# Fitting a minibinder to a DUF1292 domain-containing protein

The binder covers a patch of the target, a DUF1292 domain-containing protein, made of glutamate-rich strands, a loop bearing lysine, leucine and tryptophan, and an acidic stretch of helix and loop. All structures and outcomes here come from computational predictions of the complex, not from measurement.

Target sequence: MLVGKELEMYQVQGKKVQIYLNDGSELVGMCTEFSSAYDNDPEEASITLHRPLKDGKELPWETEVMEHEIKEIKITD

Starting binder, 80 residues: MREFEEARERVVALFRASTEPLKLVVDYDGVRYAATSEEAARDILIDVARHVAADDEPSNVRIVLRRKRRPLLEVIILKQ

Backbone model:
């Protein structure tokens, strides 16, 4: 059963999000994939964004964000 | 760089040999990039090598290819 931040990450699949990271940076983009802690090493959830903007600059490839890196997620659909 | 070419060849060979889904993760310049196909993996590794070669600043690149929770390959490349 997913709860807390992991559940929030699961729920944003297929949606455009704005993610505030703990290091103060920001990612904006479409979330295309969720991976549970069960499927990852280290054992924590992750999401993948499709070529997101990082602090306004477009990243050219799929970008993975780990649960511990995320401060806050906002759906911006 | 010779190290990037060697890593790319190993990653591509593993994608071709594997019957199970693989995920490449390339940690470069503070961002974790991902690829789940041979072509995407090849493209990322070629493009990162070009950026590293063109950039005069020191950098490191961590390349991990995994099958779910089990890494098949991990390579760290440092540029002085």
């Amino acid at each position: 059963m997913l709860v807390g931040k992991e559940l929030e990450m699961y729920q944003v699949q297929g949606k455009k999000v704005q993610i505030y990271l703990n290091d103060g940076s920001e990612l904006v983009g479409m979330c295309t994939e969720f991976s549970s802690a069960y499927d990852n090493d280290p054992e924590e959830a992750s999401i993948t964004l499709h070529r997101p903007l990082k602090d306004g600059k477009e990243l050219p490839w799929e970008t993975e964000v780990m649960e511990h890196e995320i401060k806050e997620i906002k759906i911006t659909d | 760089m010779r190290e990037f070419e060697e890593a790319r060849e190993r990653v591509v060979a593993l994608f071709r040999a594997s019957t199970e889904p693989l995920k490449l993760v390339v940690d470069y310049d503070g961002v974790r990039y991902a690829a789940t196909s041979e072509e995407a993996a090849r493209d990322i590794l070629i493009d990162v090598a070009r950026h590293v070669a063109a950039d005069d600043e020191p950098s490191n690149v961590r390349i991990v290819l995994r099958r779910k929770r089990r890494p098949l390959l991990e390579v760290i490349i440092l540029k002085q």

The binder's second strand pairs with the target's backbone at E62 and E64, while its second helix rests on target W61. Each variant is made from, and compared with, the best design so far.

## V31N

Binder V31, on the second strand, lies against target K54 and L59. What happens when it becomes polar?

Prediction: The variant ranks better, and V31N is carried forward. Asparagine keeps the L59 contact and hydrogen-bonds to K54, whose charged tip probably favors a polar neighbor.

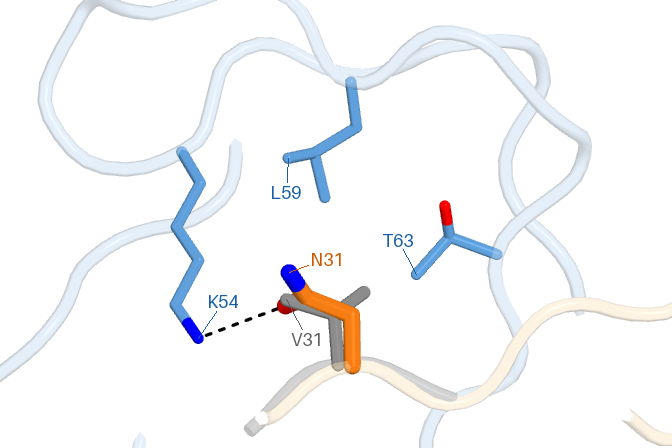
V31N beside target K54, L59 and T63, with the old side chain gray, the new one orange and target residues blue. Throughout, dashed lines are the polar contacts of just the one model drawn; the text goes by what most predictions agree on, which may be fewer bonds.

## A34Y

Binder A34, on the same strand, pairs backbone to backbone with target E62. Is there room for tyrosine?

Prediction: Predicted binding is far weaker. The binder cannot be placed reliably, so there are no contacts to interpret, though the ring may crowd the paired strands.

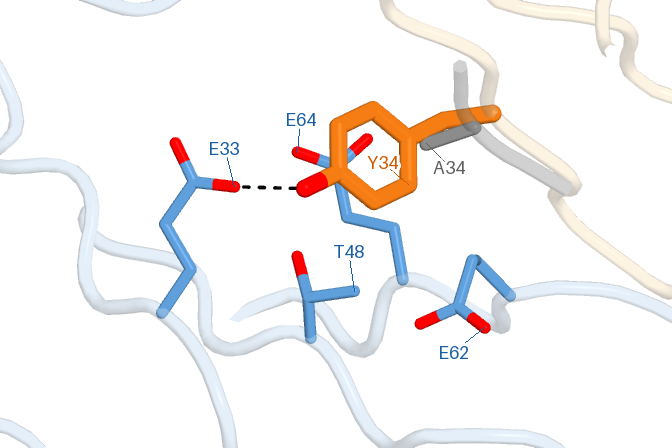
A34Y with target E33, T48, E62 and E64.

## K23H

On the first strand, binder K23 hydrogen-bonds to target S35 and forms a salt bridge with target E64. Can histidine stand in?

Prediction: This variant ranks far worse. Histidine only grazes those residues. Shorter and mostly uncharged, it probably cannot replace lysine's ion pair.

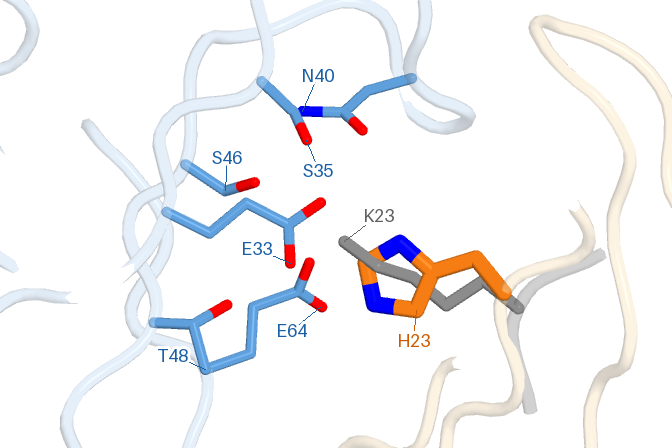
K23H with target E33, S35, N40 and E64.

## V48L

Binder V48, in the second helix, touches target W61. What does an extra carbon do?

Prediction: Predicted binding is far stronger, and V48L joins V31N in the best design so far. Leucine also touches W61, and its longer reach plausibly fits the ring more snugly. Elsewhere, binder R66 gains a hydrogen bond to the target's backbone as binder R69 loses one.

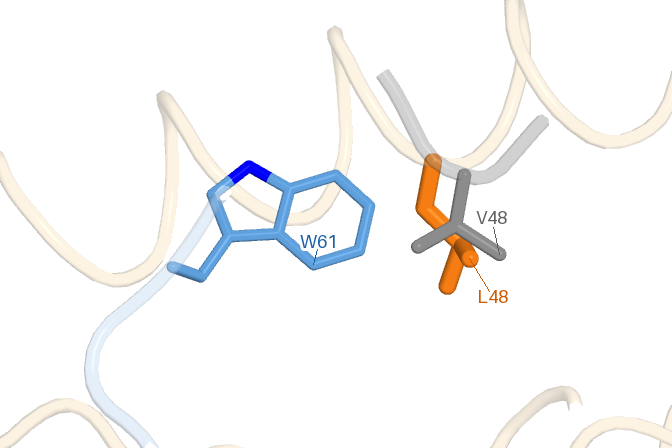
V48L beside target W61.

## K68G

Binder K68 sits in a loop and just brushes target D39. Does removing its side chain matter?

Prediction: The substitution is predicted to be neutral and is not kept. Glycine stays at the fringe of D39, suggesting that lysine contributes little here.

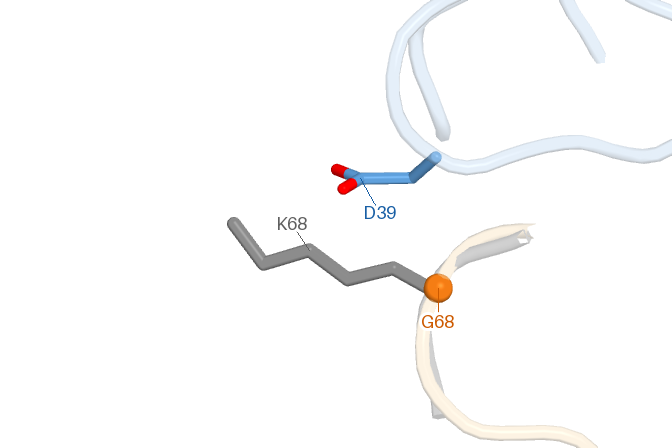
K68G beside target D39.

## N31D/I44L/K68G

Binder N31 meets target K54 and L59, binder I44 in the second helix touches target W61, and binder K68 skirts target D39. What if all three change?

Prediction: The variant ranks about the same and is set aside. Aspartate forms a salt bridge with K54, leucine stays on W61, and glycine hardly reaches D39. W61 gains contact with binder Y28 but loses its hydrogen bond to binder D47. The effects may be small, or may cancel.

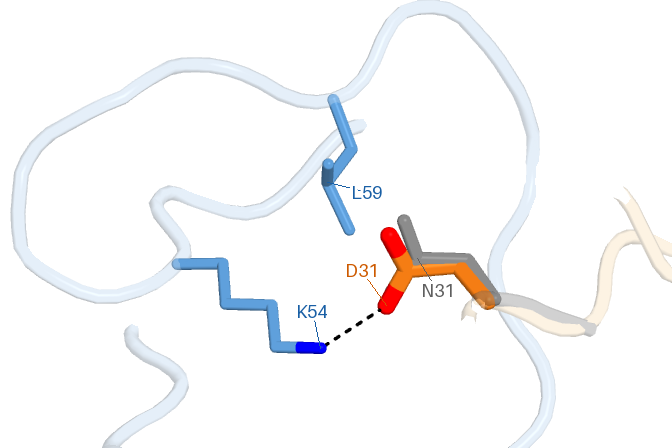
N31D with target K54 and L59.

## K68Q

Binder K68 makes only glancing contact with target D39. How does glutamine compare?

Prediction: Predicted binding is essentially unchanged, so lysine stays. Glutamine rests against D39 and hydrogen-bonds to it, but such a bond may do little more than replace one with water.

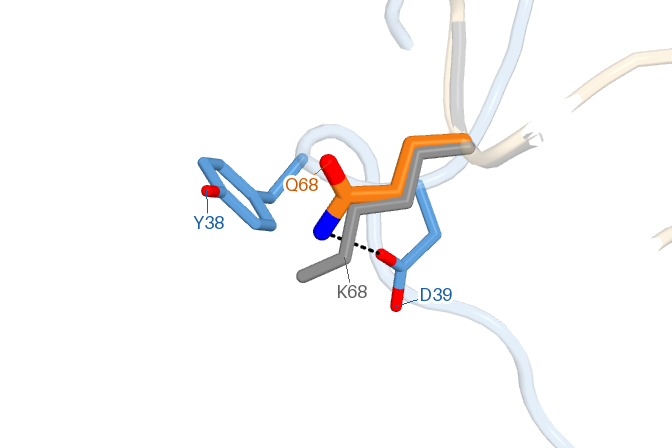
K68Q with target Y38 and D39.

## K23L/Y33F/K68H

Binder K23 pairs with target E64, binder Y33 on the second strand lies across target L59, P60, W61 and T63, and binder K68 brushes target D39. How does a less polar set fare?

Prediction: It is predicted to be strongly deleterious, and no dependable arrangement of the complex emerges. Losing lysine's charge at position 23 is a likely contributor, given K23H, but the other substitutions cannot be judged separately.

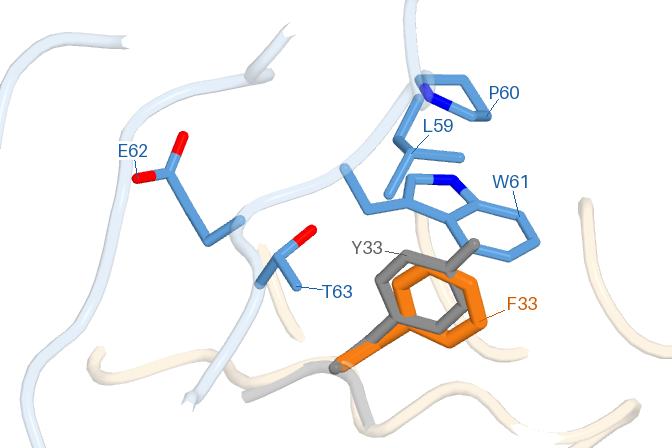
Y33F with target L59, P60, W61 and T63.

## R32M/L48I/R66W

Binder R32 pairs with the backbone of target E64 and touches target M66. Binder L48 meets target W61, and binder R66, on the third strand, hydrogen-bonds to target N40 and the backbone of D39. What comes of replacing all three?

Prediction: The variant ranks far worse. Its position on the target is too uncertain for contacts to explain why, though removing two positive charges opposite an acidic surface may contribute.

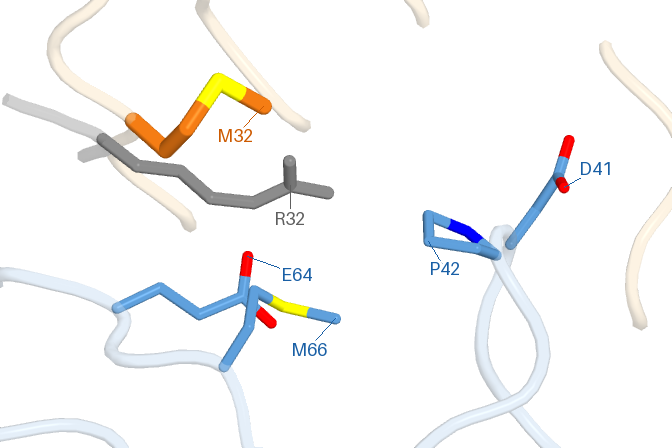
R32M with target D41, P42, E64 and M66.

## R66N

Binder R66 donates hydrogen bonds to target D39 and N40. Can asparagine, also a donor, do the job?

Prediction: Predicted binding is weaker. Asparagine makes no lasting contact with the target, probably because it is too short. A new hydrogen bond from binder K23 to N40 apparently does not compensate.

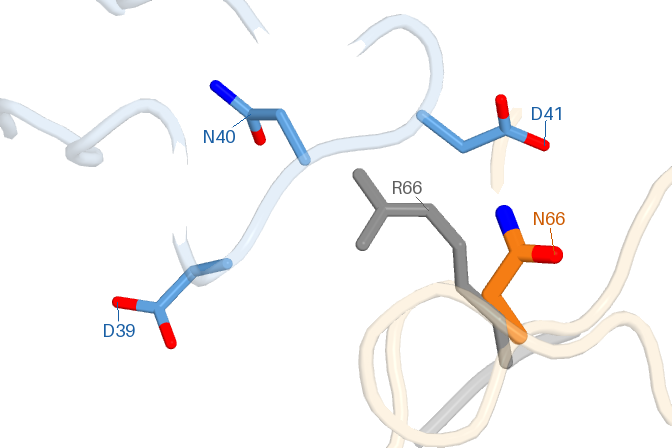
R66N with target D39, N40 and D41.

## R32N/L48S/R69N

Binder R32 touches target E64 and M66, and binder L48 touches target W61. From a loop, binder R69 meets target Y38 and N40 and forms a salt bridge with target E43. What do smaller, polar residues do here?

Prediction: They are predicted to destabilize the complex greatly. Binder N32 keeps the strand pairing but loses M66, and serine scarcely reaches W61. Binder N69 gives up the salt bridge while bonding to the backbone of target Y38 and D39. Lost packing and lost charge could both matter.

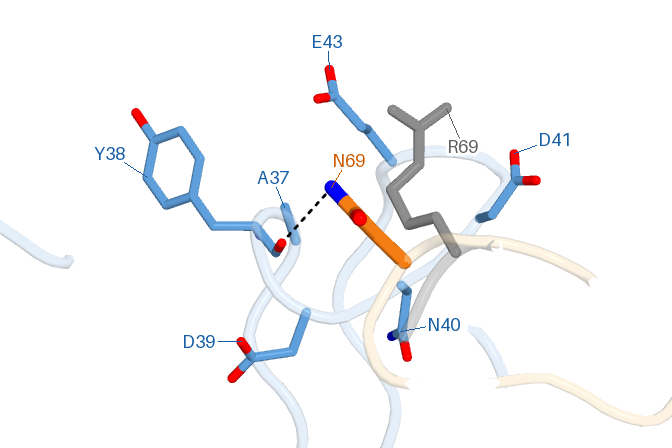
R69N with target Y38, D39, N40 and E43.

## K23A

Binder K23 forms a salt bridge with target E64. What if it is trimmed to a methyl group?

Prediction: Predicted binding is much weaker. Alanine has no persistent target contact. Binder R66 takes up E64 but abandons its hydrogen bonds to target D39 and N40, so lysine may both satisfy E64 and leave that arginine free to bond elsewhere.

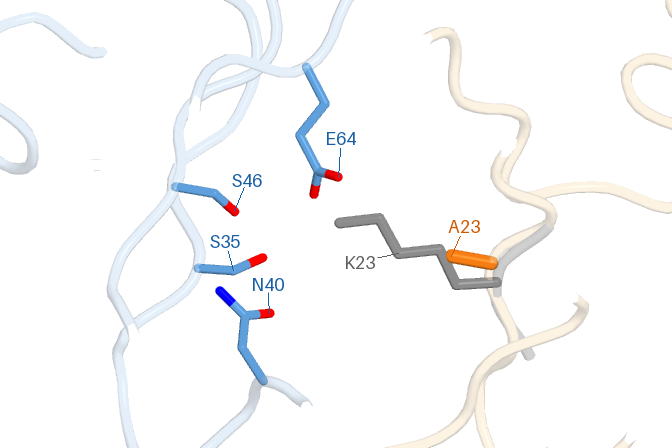
K23A with target S35, N40, S46 and E64.

## N31E/T36S/R69Y

Binder N31 hydrogen-bonds to target K54, binder T36 in a loop grazes target E33, and binder R69 pairs with target E43 while touching Y38 and N40. How does this combination rank?

Prediction: It ranks far worse. Glutamate gains a salt bridge with K54, serine remains peripheral, and tyrosine keeps only the Y38 contact. The lost E43 pairing and a more negative binder are plausible causes, but neither is isolated.

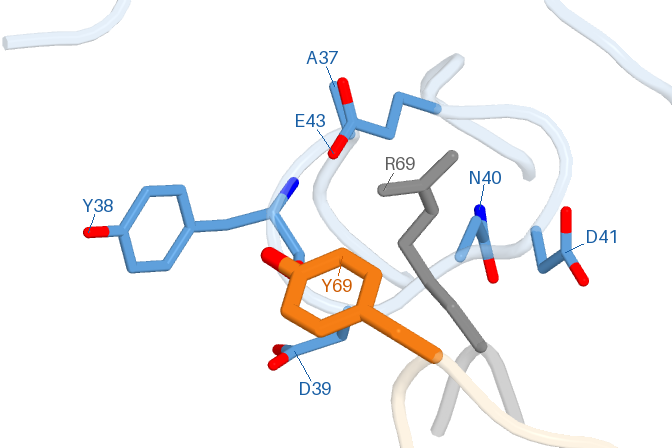
R69Y with target Y38, D39, N40 and E43.

## L48I

Binder L48 rests on target W61. Is its isomer equivalent?

Prediction: The substitution is predicted to be deleterious. Isoleucine still touches W61, while binder Y33 loses target P60. Like valine, isoleucine branches next to the backbone, and both rank below leucine, which suggests that shape matters beyond hydrophobicity.

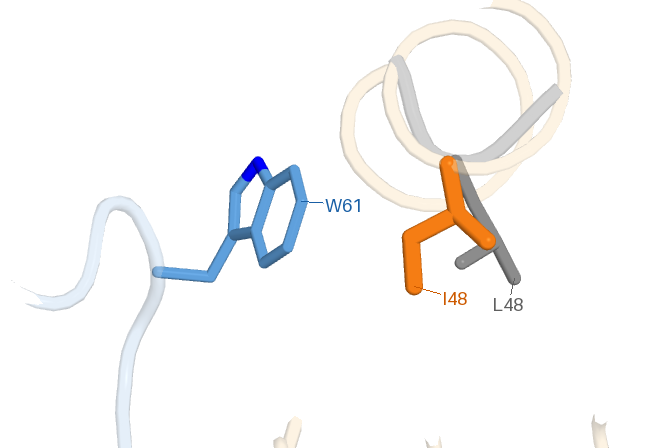
L48I beside target W61.

## N31W/Y33N/H51Y

Binder N31 meets target K54 and L59, binder Y33 spans target L59, P60, W61 and T63, and binder H51 leans on W61. What if the aromatic rings are redistributed?

Prediction: Predicted binding is far weaker, and the modelled placement is unreliable. Removing the broad contact of binder Y33 could be responsible, as could either larger ring.

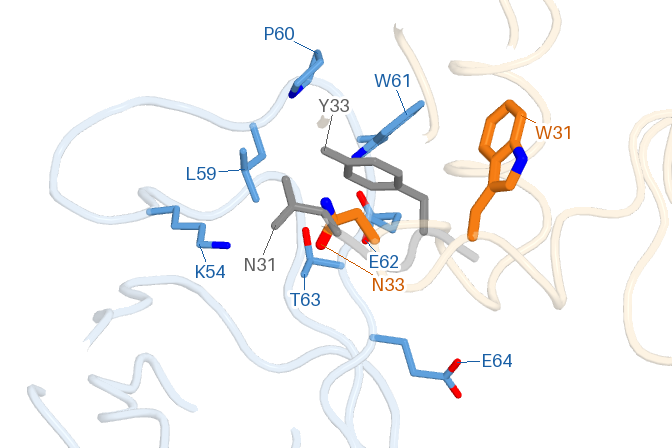
Y33N and N31W with target K54, L59, P60, W61 and T63.

## K23N/A34K/R69L

Binder K23 and R69 form salt bridges with target E64 and E43, respectively, and binder A34 pairs with the backbone of target E62. What follows when the lysine moves and the arginine becomes leucine?

Prediction: The variant ranks much worse. The new lysine keeps the strand pairing and forms salt bridges with target E33 and E64. However, asparagine makes no stable contact, leucine touches target Y38 and D39 without pairing with E43, and binder R66 loses its hydrogen bonds to the target. The new ion pairs apparently cannot offset these losses.

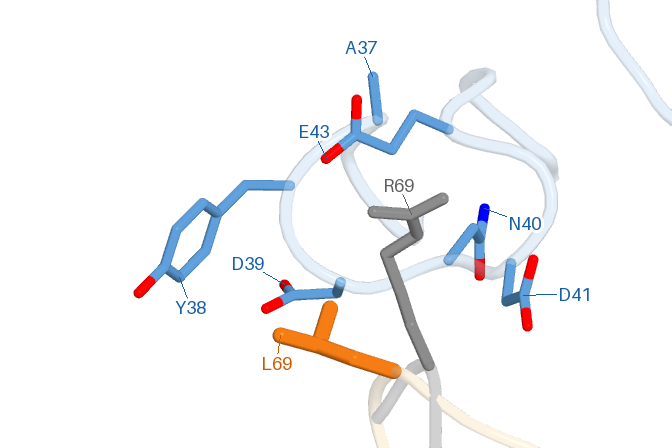
R69L with target Y38, D39, N40 and E43.

## I44L

Binder I44 lies against target W61. What does leucine do here on its own?

Prediction: It is predicted to be neutral and is not kept. Leucine preserves the W61 contact, and binder H51 picks up target P60. This position seems less sensitive to branching than position 48.

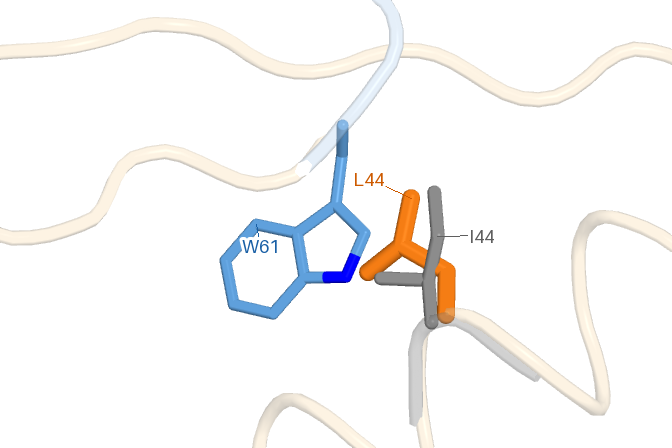
I44L beside target W61.

## A34V/I44F/D56P

Binder A34 pairs with target E62, binder I44 touches target W61, and binder D56, in a loop, has no regular partner on the target. What do two larger side chains and a proline bring?

Prediction: Together they are predicted to stabilize the complex, and all are kept. Valine preserves the backbone pairing and adds packing against target E62 and E64. Phenylalanine meets W61, as binder Y28 now does, while binder Y33 lets go of target L59 and P60. Proline makes no consistent contact, but removes a negative charge and may stiffen the loop. No single substitution can take the credit.

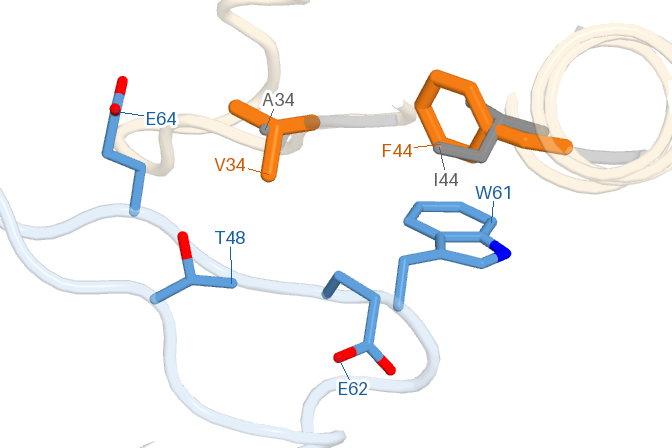
A34V and I44F with target T48, W61, E62 and E64.

## What this target wants from a binder

The best design overall carries V31N/A34V/I44F/V48L/D56P. It ranks far better than the start, and its interface is predicted with confidence.

Final sequence: MREFEEARERVVALFRASTEPLKLVVDYDGNRYVATSEEAARDFLIDLARHVAADPEPSNVRIVLRRKRRPLLEVIILKQ

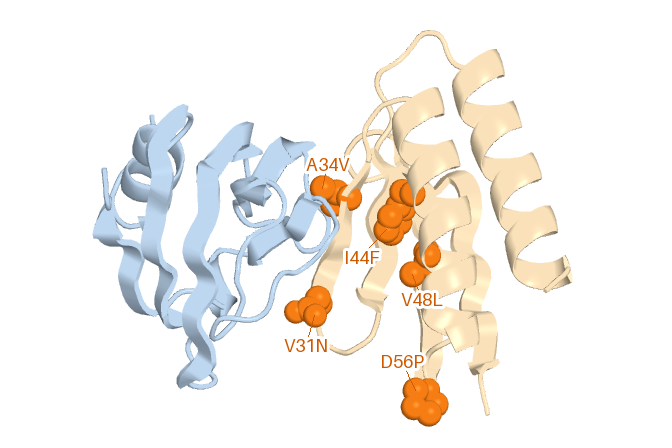
The whole final complex, with the target pale blue, the binder pale orange and side chains that differ from the start as orange spheres.

The predictions favor a close-fitting, largely hydrophobic cradle around target W61, formed here by binder Y28, Y33, F44, D47, L48 and H51. Position 48 does best with leucine. Position 44 accepts isoleucine or leucine, and phenylalanine within the final combination.

They also favor preserving the backbone pairing of binder positions 32 and 34 with target E64 and E62, with a compact residue such as alanine or valine at 34. Nearby, asparagine at binder position 31 suits target K54.

Opposite the target's acidic residues, long, positive side chains are preferred. The case is clearest for binder K23, facing target E64, followed by binder R66, reaching target D39 and N40. Binder R32 and R69 look worth keeping, although they change only in combinations. Binder position 68 tolerates glycine or glutamine.

The predictions argue against shortening or neutralizing binder K23 or R66, putting tyrosine at 34, and using valine or isoleucine at 48. An added hydrogen bond or salt bridge does not by itself ensure stronger predicted binding.